# Tuning a minibinder against single-stranded DNA-binding protein

The starting design is an 82-residue minibinder that meets its target, single-stranded DNA-binding protein, through two helices. Every structure and binding effect described here is computed rather than measured.

Target sequence: MNNVSLTGRLTREPELRYGGQDNSTAITRFTLAVDDGKDTDFINIKCFGRTAEWAQKWLSKGSRAEVTGKIKTGSYESQRTGSKVYYTEVVANSVGFGESKAEAEARGQQLPESDGFMNIPEGADEELPFN

Starting binder: SDEERYAETKMMYEQTLNVYNQARRMYRFFRRRLRMYKRELKKNPGSPKLRRRIRRIRRILRFTEEDLEDMGPELVRLAPLL

Structure prediction before any mutation:
């Protein structure tokens, strides 16, 4: 099983590019700052396709995001130095708005809206990438 | 191969469905917020703050509707291939 769930804030604007064989596949990258109460971990996220387009459209620097995916490792040869560069990243299966601790606690004290409604945080309209 | 094409189609369908369902949840959430703020605006019709919030939510809803309109037909097209 290779599965990870993360909630954190984007450290900068998500970076979208198109790649693949015909430059038709959206690829979005961003870094999540994930707190564990003691330290902050900086986790690189890569998204493909519609997930990538969603992330670039709806997330920005400072956005709280929830990511599920799998850990991927690899390496490439640096054109500048000729040395191998090793990396670890999370390839996202899903990306969504992250809920603050206070918002999660408030939701837990009230019954959620019917229909399995995903909890979009209060003030989410303030954090979106458009005005 | 046929196996590779099926796997690619299944992955595309599942990813699109996930993002589509997220857009549906966003749409329902912001529709409820819009109704709430419209009720509040009736109580305070001159509030610039409420008017700005309503404008923002209407913009969010338009973007979300566009996403649903884009993805819905794609899901209908892909489902029979699985």
């Amino acid at each position: 099983m290779n599965n990870v769930s993360l909630t954190g804030r984007l450290t900068r604007e998500p970076e979208l590019r198109y790649g693949g064989q015909d430059n038709s596949t959206a690829i979005t990258r961003f870094t999540l700052a994930v707190d564990d109460g003691k330290d902050t971990d900086f986790i690189n996220i890569k998204c493909f396709g519609r997930t990538a387009e969603w992330a670039q459209k709806w997330l920005s620097k400072g956005s709280r995001a929830e990511v599920t995916g799998k850990i991927k490792t690899g390496s490439y040869e640096s054109q500048r130095t000729g040395s191998k560069v090793y990396y670890t990243e999370v390839v996202a299966n899903s990306v969504g708005f992250g809920e603050s601790k206070a918002e999660a606690e408030a939701r837990g004290q009230q019954l959620p809206e019917s229909d399995g409604f995903m909890n979009i945080p209060e003030g989410a309209d303030e954090e979106l990438p458009f005005n | 191969s046929d196996e590779e094409r099926y796997a690619e189609t299944k992955m595309m369908y599942e990813q699109t469905l996930n993002v589509y369902n997220q857009a549906r949840r966003m749409y329902r959430f912001f529709r409820r917020r819009l109704r709430m703020y419209k009720r509040e605006l009736k109580k305070n019709p001159g509030s610039p703050k409420l008017r700005r919030r309503i404008r923002r939510i209407r913009r969010i809803l338009r973007f979300t509707e566009e996403d649903l309109e884009d993805m819905g037909p794609e899901l209908v097209r892909l489902a029979p291939l699985l």

The binder's first helix runs along the target helix bearing Arg50, Thr51, Trp54 and Trp58, then reaches the target's C-terminal tail around Phe117 and Ile120. In the second helix, binder Ile60 and Phe63 lie against target Trp58 and Phe130, while binder Asp67 and Asp70 form salt bridges with target Lys57 and Arg50, respectively.

Each step mutates the baseline, the best design so far, and is compared with it.

## 1. p.Asn18Arg

In the binder's first helix, p.Asn18Arg is predicted to favor binding. Asn18 only grazes Asn93, on a target strand, whereas arginine hydrogen-bonds to both its backbone and its side chain. The longer reach probably explains the gain. Binder Gln22 also picks up contact with target Met118, and Arg18 joins the baseline.

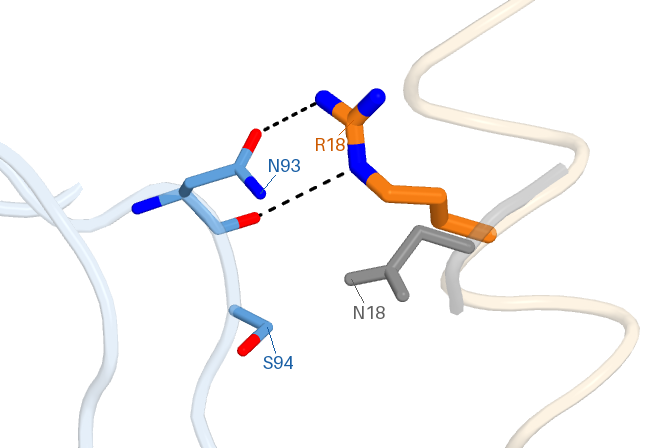
Position 18 in p.Asn18Arg, with the old side chain gray, the new one orange, and target Asn93 and Ser94 blue. These views use one predicted model apiece and draw its polar contacts as dashes; some don't hold up in repeat predictions, and the text doesn't count them.

## 2. p.Arg53Gln and p.Asp67Glu

On this prediction, p.Arg53Gln with p.Asp67Glu would make binding much weaker. In the second helix, Glu67 keeps the salt bridge to target Lys57 and adds a hydrogen bond to Trp58. Neutral Gln53, however, gives up the salt bridge to target Glu126. That loss is a plausible cause, though the pair cannot be separated. Neither is kept.

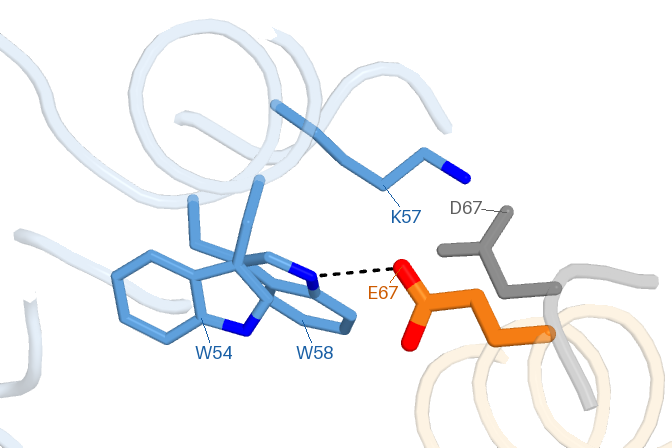
The p.Asp67Glu mutation beside target Trp54, Lys57 and Trp58.

## 3. p.Gln15Asp and p.Arg25Tyr

Combining p.Gln15Asp and p.Arg25Tyr is an affinity-enhancing change in the model. Gln15 hydrogen-bonds to the backbone of target Phe48 and Arg50 and to the Thr51 side chain. Asp15 keeps the last two bonds and trades Phe48 for the Thr51 backbone. These groups begin a target helix, where exposed amides typically welcome a negative charge.

Arg25 rests against target Phe117 and Met118, while Tyr25 lies against Met118 and Ile120 and hydrogen-bonds to the Met118 backbone. Either mutation may contribute, and both enter the baseline.

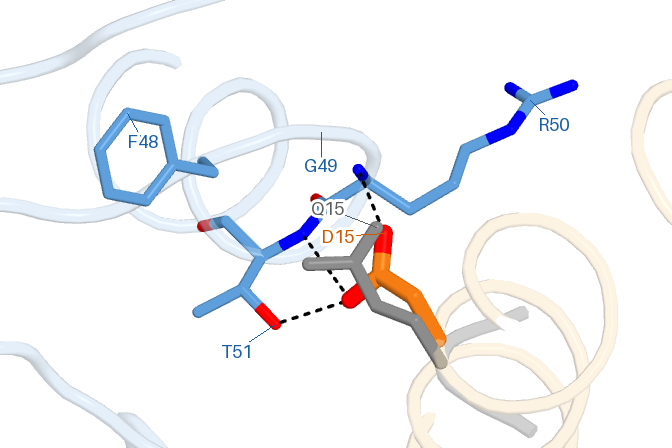
The p.Gln15Asp mutation with target Phe48, Gly49, Arg50 and Thr51.

## 4. p.Phe30Tyr and p.Ile57Ser

Within the binding region, p.Phe30Tyr and p.Ile57Ser together are predicted to disfavor binding. Tyr30 touches target Ile120 and Asp125 just as phenylalanine does, with no new bond from its hydroxyl. Small, polar Ser57 nearly loses isoleucine's contact with Asp125, so looser packing may be responsible. The baseline stands.

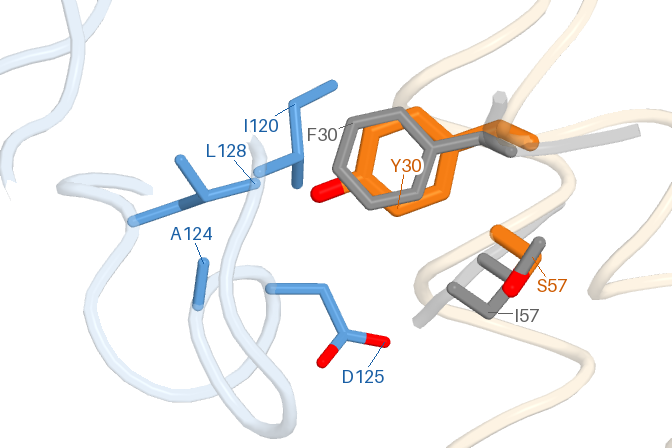
Mutations p.Phe30Tyr and p.Ile57Ser near target Ile120, Ala124, Asp125 and Leu128.

## 5. p.Gln22Glu and p.Glu74Asp

Making p.Gln22Glu and p.Glu74Asp is expected to weaken binding greatly. Gln22 contacts target Trp54 and Met118 and hydrogen-bonds to the Val95 backbone, but Glu22 retains only Met118. Binder Met26 also loses target Trp54. Since Asp74 preserves the salt bridge to target Arg50, suspicion falls on placing a charge among nonpolar groups at position 22. The pair is dropped.

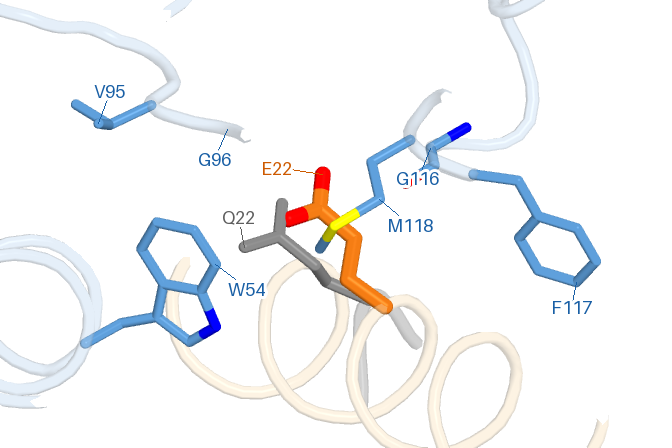
The p.Gln22Glu mutation amid target Trp54, Val95, Phe117 and Met118.

## 6. p.Asp15Ser

For the modelled complex, p.Asp15Ser is a strongly affinity-reducing change. Aspartate's hydrogen bonds to target Arg50 and Thr51 disappear, serine finds no lasting partner, and the binder shifts. Serine is probably too short, besides being uncharged, to hold the start of the target helix. Asp15 stays.

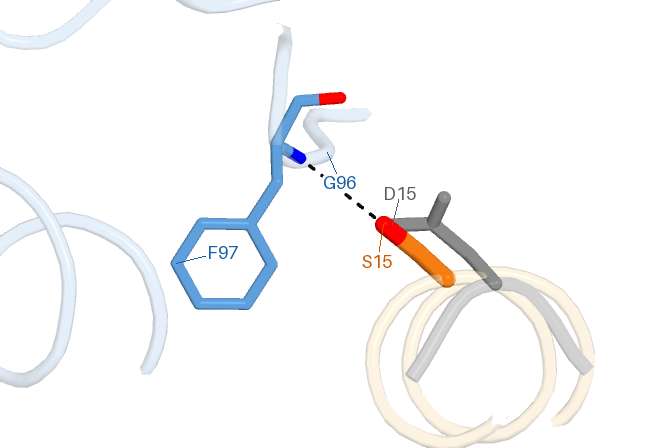
The p.Asp15Ser mutation near target Gly96 and Phe97, with the old binder laid onto the new pose.

## 7. p.Arg18Glu and p.Arg53Leu

Together, p.Arg18Glu and p.Arg53Leu are predicted to strongly disfavor binding. The variant cannot be placed reliably, so its contacts are unknown. In the baseline, Arg18 bonds to the backbone of target Asn93, and Arg53 pairs with target Glu126. Neither glutamate nor leucine offers arginine's hydrogen-bond donors or positive charge, so either loss could matter. Both arginines remain.

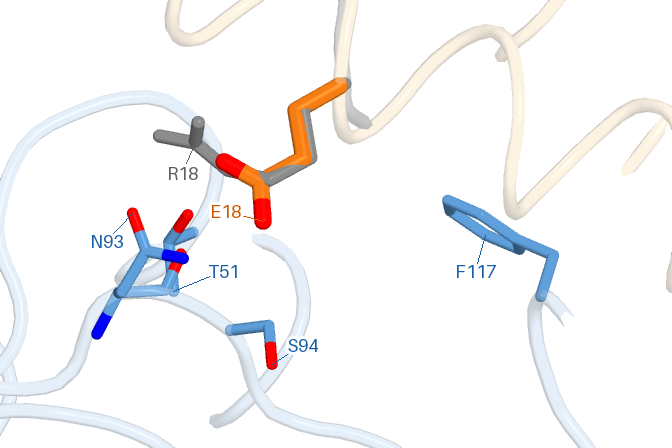
The p.Arg18Glu mutation near target Asn93 and Ser94, with the variant laid onto the earlier design's pose.

## 8. p.Arg33Lys and p.Arg53Asn

By this prediction, p.Arg33Lys with p.Arg53Asn would weaken binding. Lys33 stays beside target Glu122 and bonds to the Pro121 backbone, but lacks arginine's salt bridge to Asp125. Asn53 touches target Ala124 instead of pairing with Glu126. Losing two salt bridges to the acidic tail probably outweighs the contacts gained nearby, and neither mutation is kept.

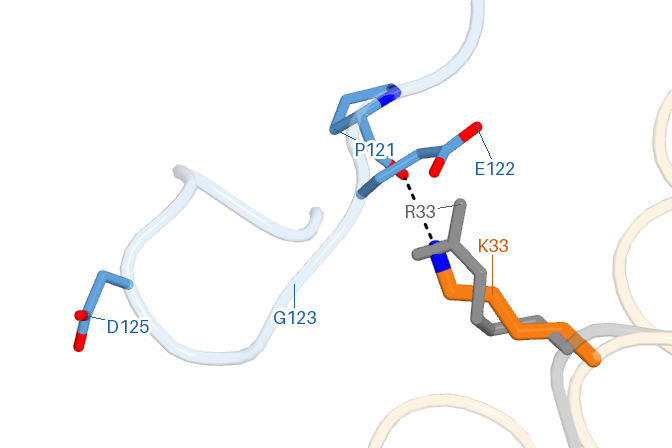
The p.Arg33Lys mutation beside target Pro121, Glu122, Gly123 and Asp125.

## 9. p.Tyr25Arg and p.Phe30Ile

The p.Tyr25Arg and p.Phe30Ile variant is computed to be sharply affinity-reducing. No dependable pose emerges. Both original rings lie against target Ile120, so removing them together may deprive the tail of a surface to rest on, though the share of each is unknown. The baseline is unchanged.

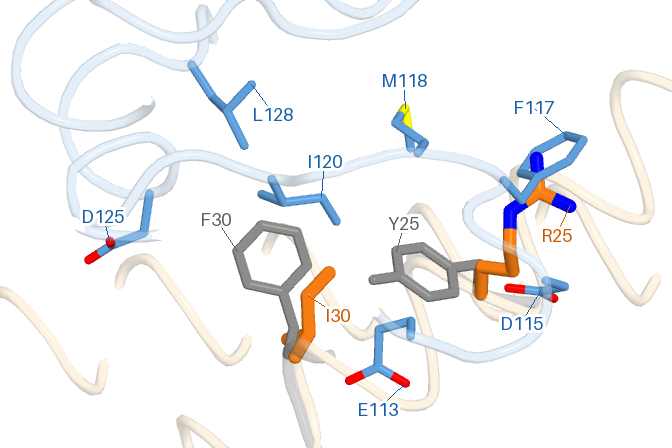
Mutations p.Tyr25Arg and p.Phe30Ile near target Met118, Ile120 and Asp125, with the variant laid onto the earlier design's pose.

## 10. p.Gln22Ile

In the first helix, p.Gln22Ile is predicted to disfavor binding. Isoleucine still touches target Trp54, but loses Met118 and cannot make glutamine's hydrogen bond to the Val95 backbone. Nonpolar character alone seems insufficient here, and the mutation is set aside.

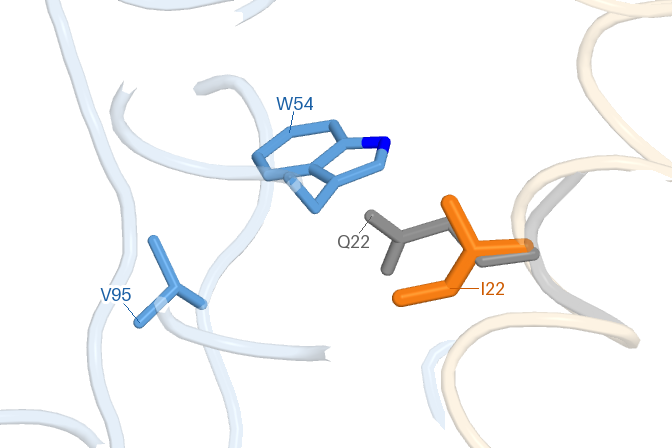
The p.Gln22Ile mutation with target Trp54 and Val95, with the old binder laid onto the new pose.

## 11. p.Gln22Tyr and p.Ile57Leu

On this prediction, p.Gln22Tyr with p.Ile57Leu would make binding stronger. Tyr22 keeps glutamine's contacts with target Trp54 and Met118, adds Gly96, Phe97 and Phe117, and exchanges the Val95 backbone bond for bonds to the Phe97 and Met118 backbones. Binder Tyr25 moves its own backbone bond from target Met118 to Ile120.

Leu57 touches target Asp125 much as isoleucine does. Tyrosine, a broad ring with a polar tip, is therefore the likelier contributor, although it is not tested alone. Both join the baseline.

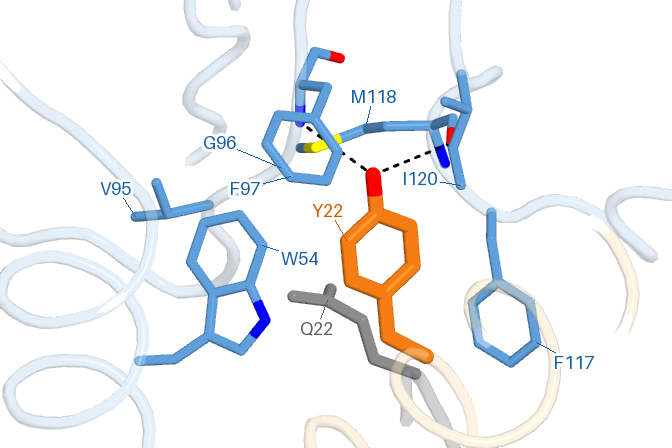
The p.Gln22Tyr mutation among target Trp54, Gly96, Phe97, Phe117 and Met118.

## 12. p.Asp15Asn and p.Arg59Pro

Pairing p.Asp15Asn with p.Arg59Pro is a strongly affinity-reducing change in the model. The binder adopts a different pose. Asn15 leaves target Arg50 and Thr51 and only brushes Arg17, while Pro59 loses arginine's bond to the backbone of target Asn131. The missing negative charge could be responsible, but so could proline's tendency to break helices. Neither is retained.

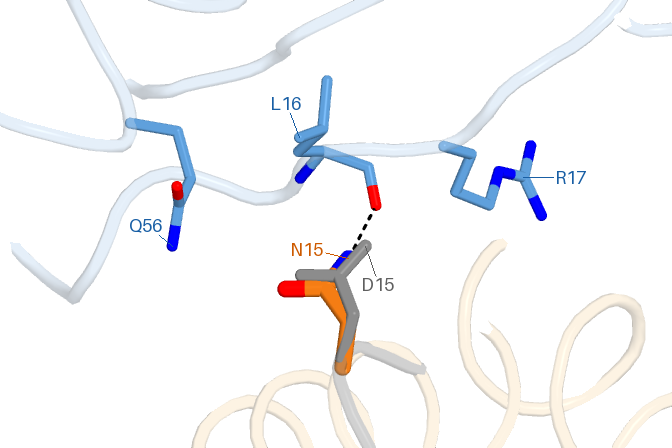
The p.Asp15Asn mutation near target Leu16, Arg17 and Gln56, with the old binder laid onto the new pose.

## 13. p.Asp70Glu and p.Met71Tyr

In the second helix, p.Asp70Glu and p.Met71Tyr together are predicted to strongly disfavor binding. Both positions still contact target Arg50, but Glu70 comes close to the like-charged target Glu53. Binder Thr16 loses target Arg50, and binder Val19 loses Thr51 and Trp54. Charge repulsion or the bulkier ring could be at fault. The baseline stands.

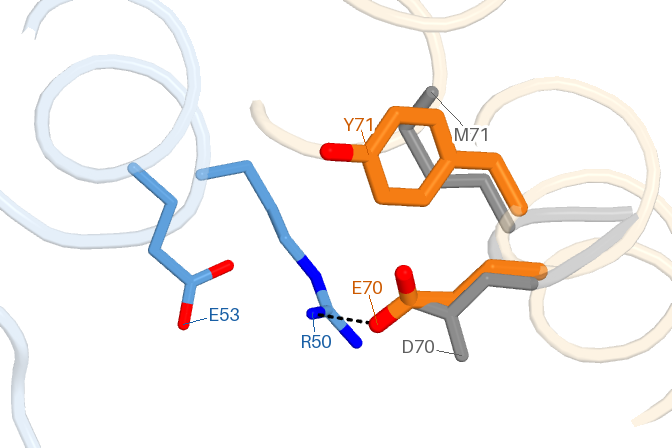
Mutations p.Asp70Glu and p.Met71Tyr beside target Arg50 and Glu53.

## 14. p.Asp70Glu and p.Gly72Ala

With p.Asp70Glu and p.Gly72Ala, predicted binding is essentially no different. The longer acid preserves the salt bridge to target Arg50, and position 72 makes no persistent target contact as either glycine or alanine. This points toward Tyr71 as the problem in step 13. Neither mutation is adopted.

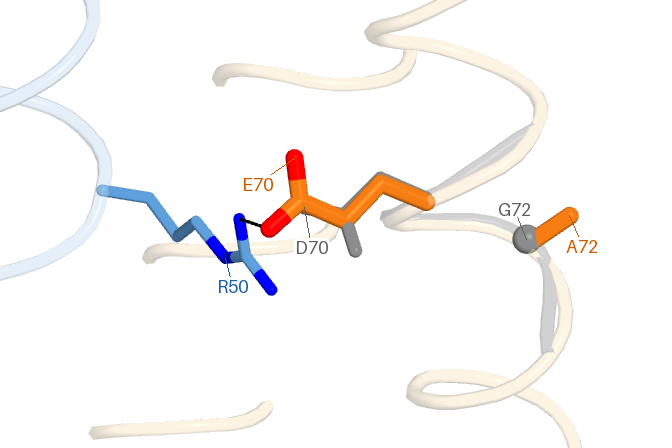
Mutations p.Asp70Glu and p.Gly72Ala with target Arg50.

## 15. p.Met71Tyr

On its own, p.Met71Tyr is computed to be strongly affinity-reducing. Tyrosine touches target Arg50 as methionine does, but the binder shifts, and its Thr16 and Val19 again lose target Arg50 and Thr51. The rigid ring probably fits poorly where flexible methionine can adapt. It is enough to account for step 13, and Met71 stays.

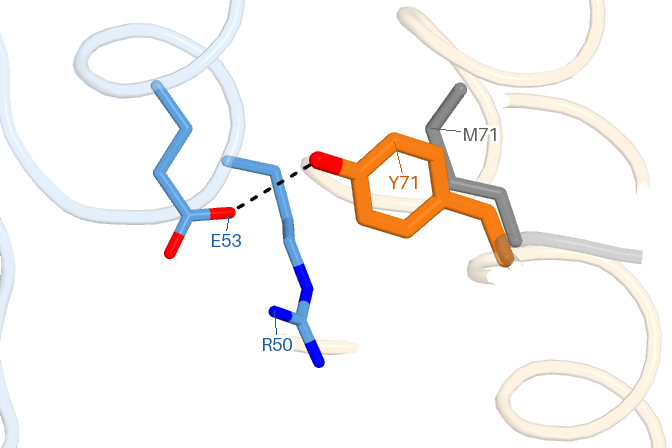
The p.Met71Tyr mutation beside target Arg50 and Glu53.

## 16. p.Phe29His and p.Arg53Glu

Within the binding region, p.Phe29His and p.Arg53Glu are predicted to disfavor binding. The more polar His29 loses phenylalanine's contact with target Ile120, Glu53 loses the salt bridge to target Glu126, and the pose shifts. An acid seems ill-suited to the acidic tail, but either mutation may contribute. Both are dropped.

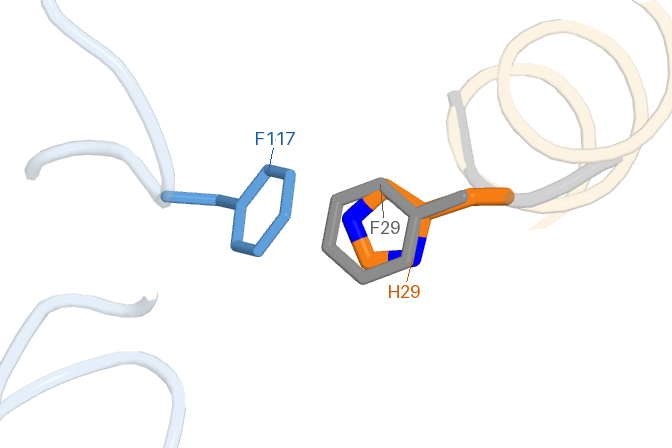
The p.Phe29His mutation near target Phe117, with the old binder laid onto the new pose.

## 17. p.Val19Trp and p.Arg56Phe

According to the prediction, p.Val19Trp with p.Arg56Phe would make binding far weaker. The variant has no trustworthy placement. In the baseline, Val19 nestles against target Arg50, Thr51 and Trp54, where tryptophan may not fit. Binder Arg56 hydrogen-bonds to target Asn131 and the backbones of Asp125, Leu128 and Phe130, which a phenyl ring cannot do. Neither mutation is kept.

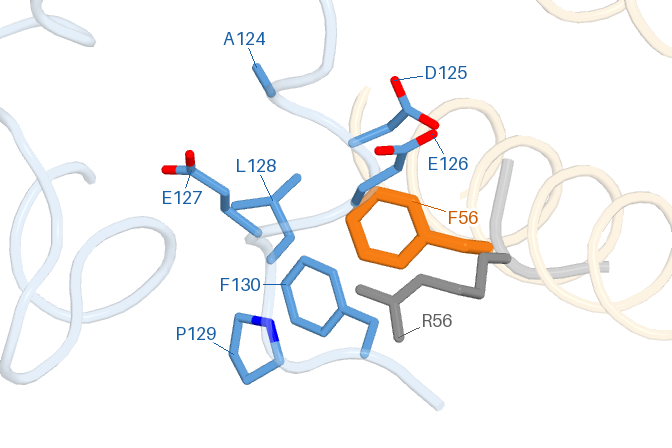
The p.Arg56Phe mutation near target Asp125, Leu128 and Phe130, with the variant laid onto the earlier design's pose.

## 18. p.Asp70Glu

Alone, p.Asp70Glu is an affinity-neutral change in the model. Glutamate keeps the salt bridge to target Arg50, suggesting that either acid serves. As in step 14, binder Tyr22 loses its bond to the target Met118 backbone without evident cost. The baseline keeps Asp70.

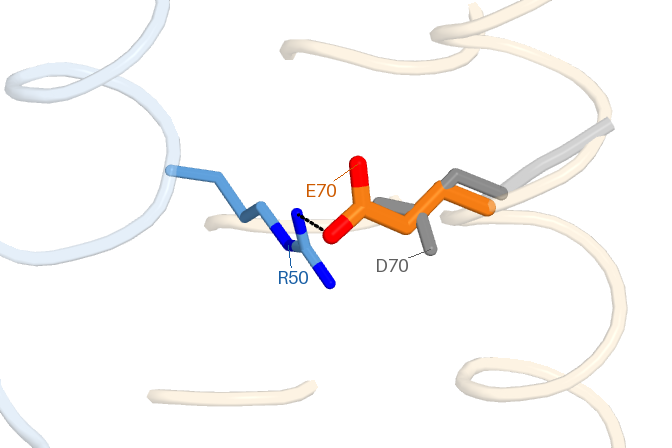
The p.Asp70Glu mutation with target Arg50.

## The final design and what the target favors

The best design comes from step 11 and carries p.Gln15Asp, p.Asn18Arg, p.Gln22Tyr, p.Arg25Tyr and p.Ile57Leu. Its interface is modelled with confidence, and it is predicted to bind far better than the start.

Final binder: SDEERYAETKMMYEDTLRVYNYARYMYRFFRRRLRMYKRELKKNPGSPKLRRRIRRLRRILRFTEEDLEDMGPELVRLAPLL

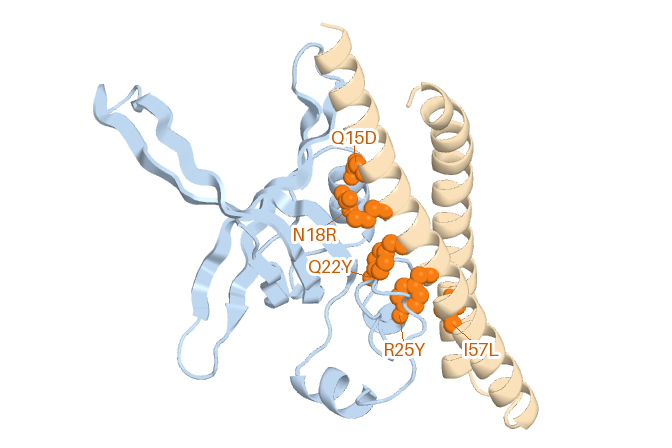
The final complex, with the target pale blue, the binder pale orange, and side chains that differ from the start as orange spheres.

At the start of the target helix, the predictions favor binder Asp15 against Arg50 and Thr51, with compact Val19, flexible Met71 and either acid at position 70 nearby. Binder Arg18 supplies the reach to bond with target Asn93.

In the middle, they favor tyrosine at binder position 22, among target Trp54, Phe97 and Phe117. Aromatic residues at 25, 29 and 30 and a bulky aliphatic one at 57 support the tail around target Ile120 and Asp125. Binder arginines at 33, 53 and 56 meet the tail's acids and backbone. Much of this evidence comes from paired mutations, so individual contributions remain uncertain.

The clearest things to avoid are serine at binder position 15, isoleucine at 22 and tyrosine at 71, each predicted to weaken binding on its own. More tentatively, the predictions advise against an acid at 22, proline in the second helix, and giving up the arginines that face the tail.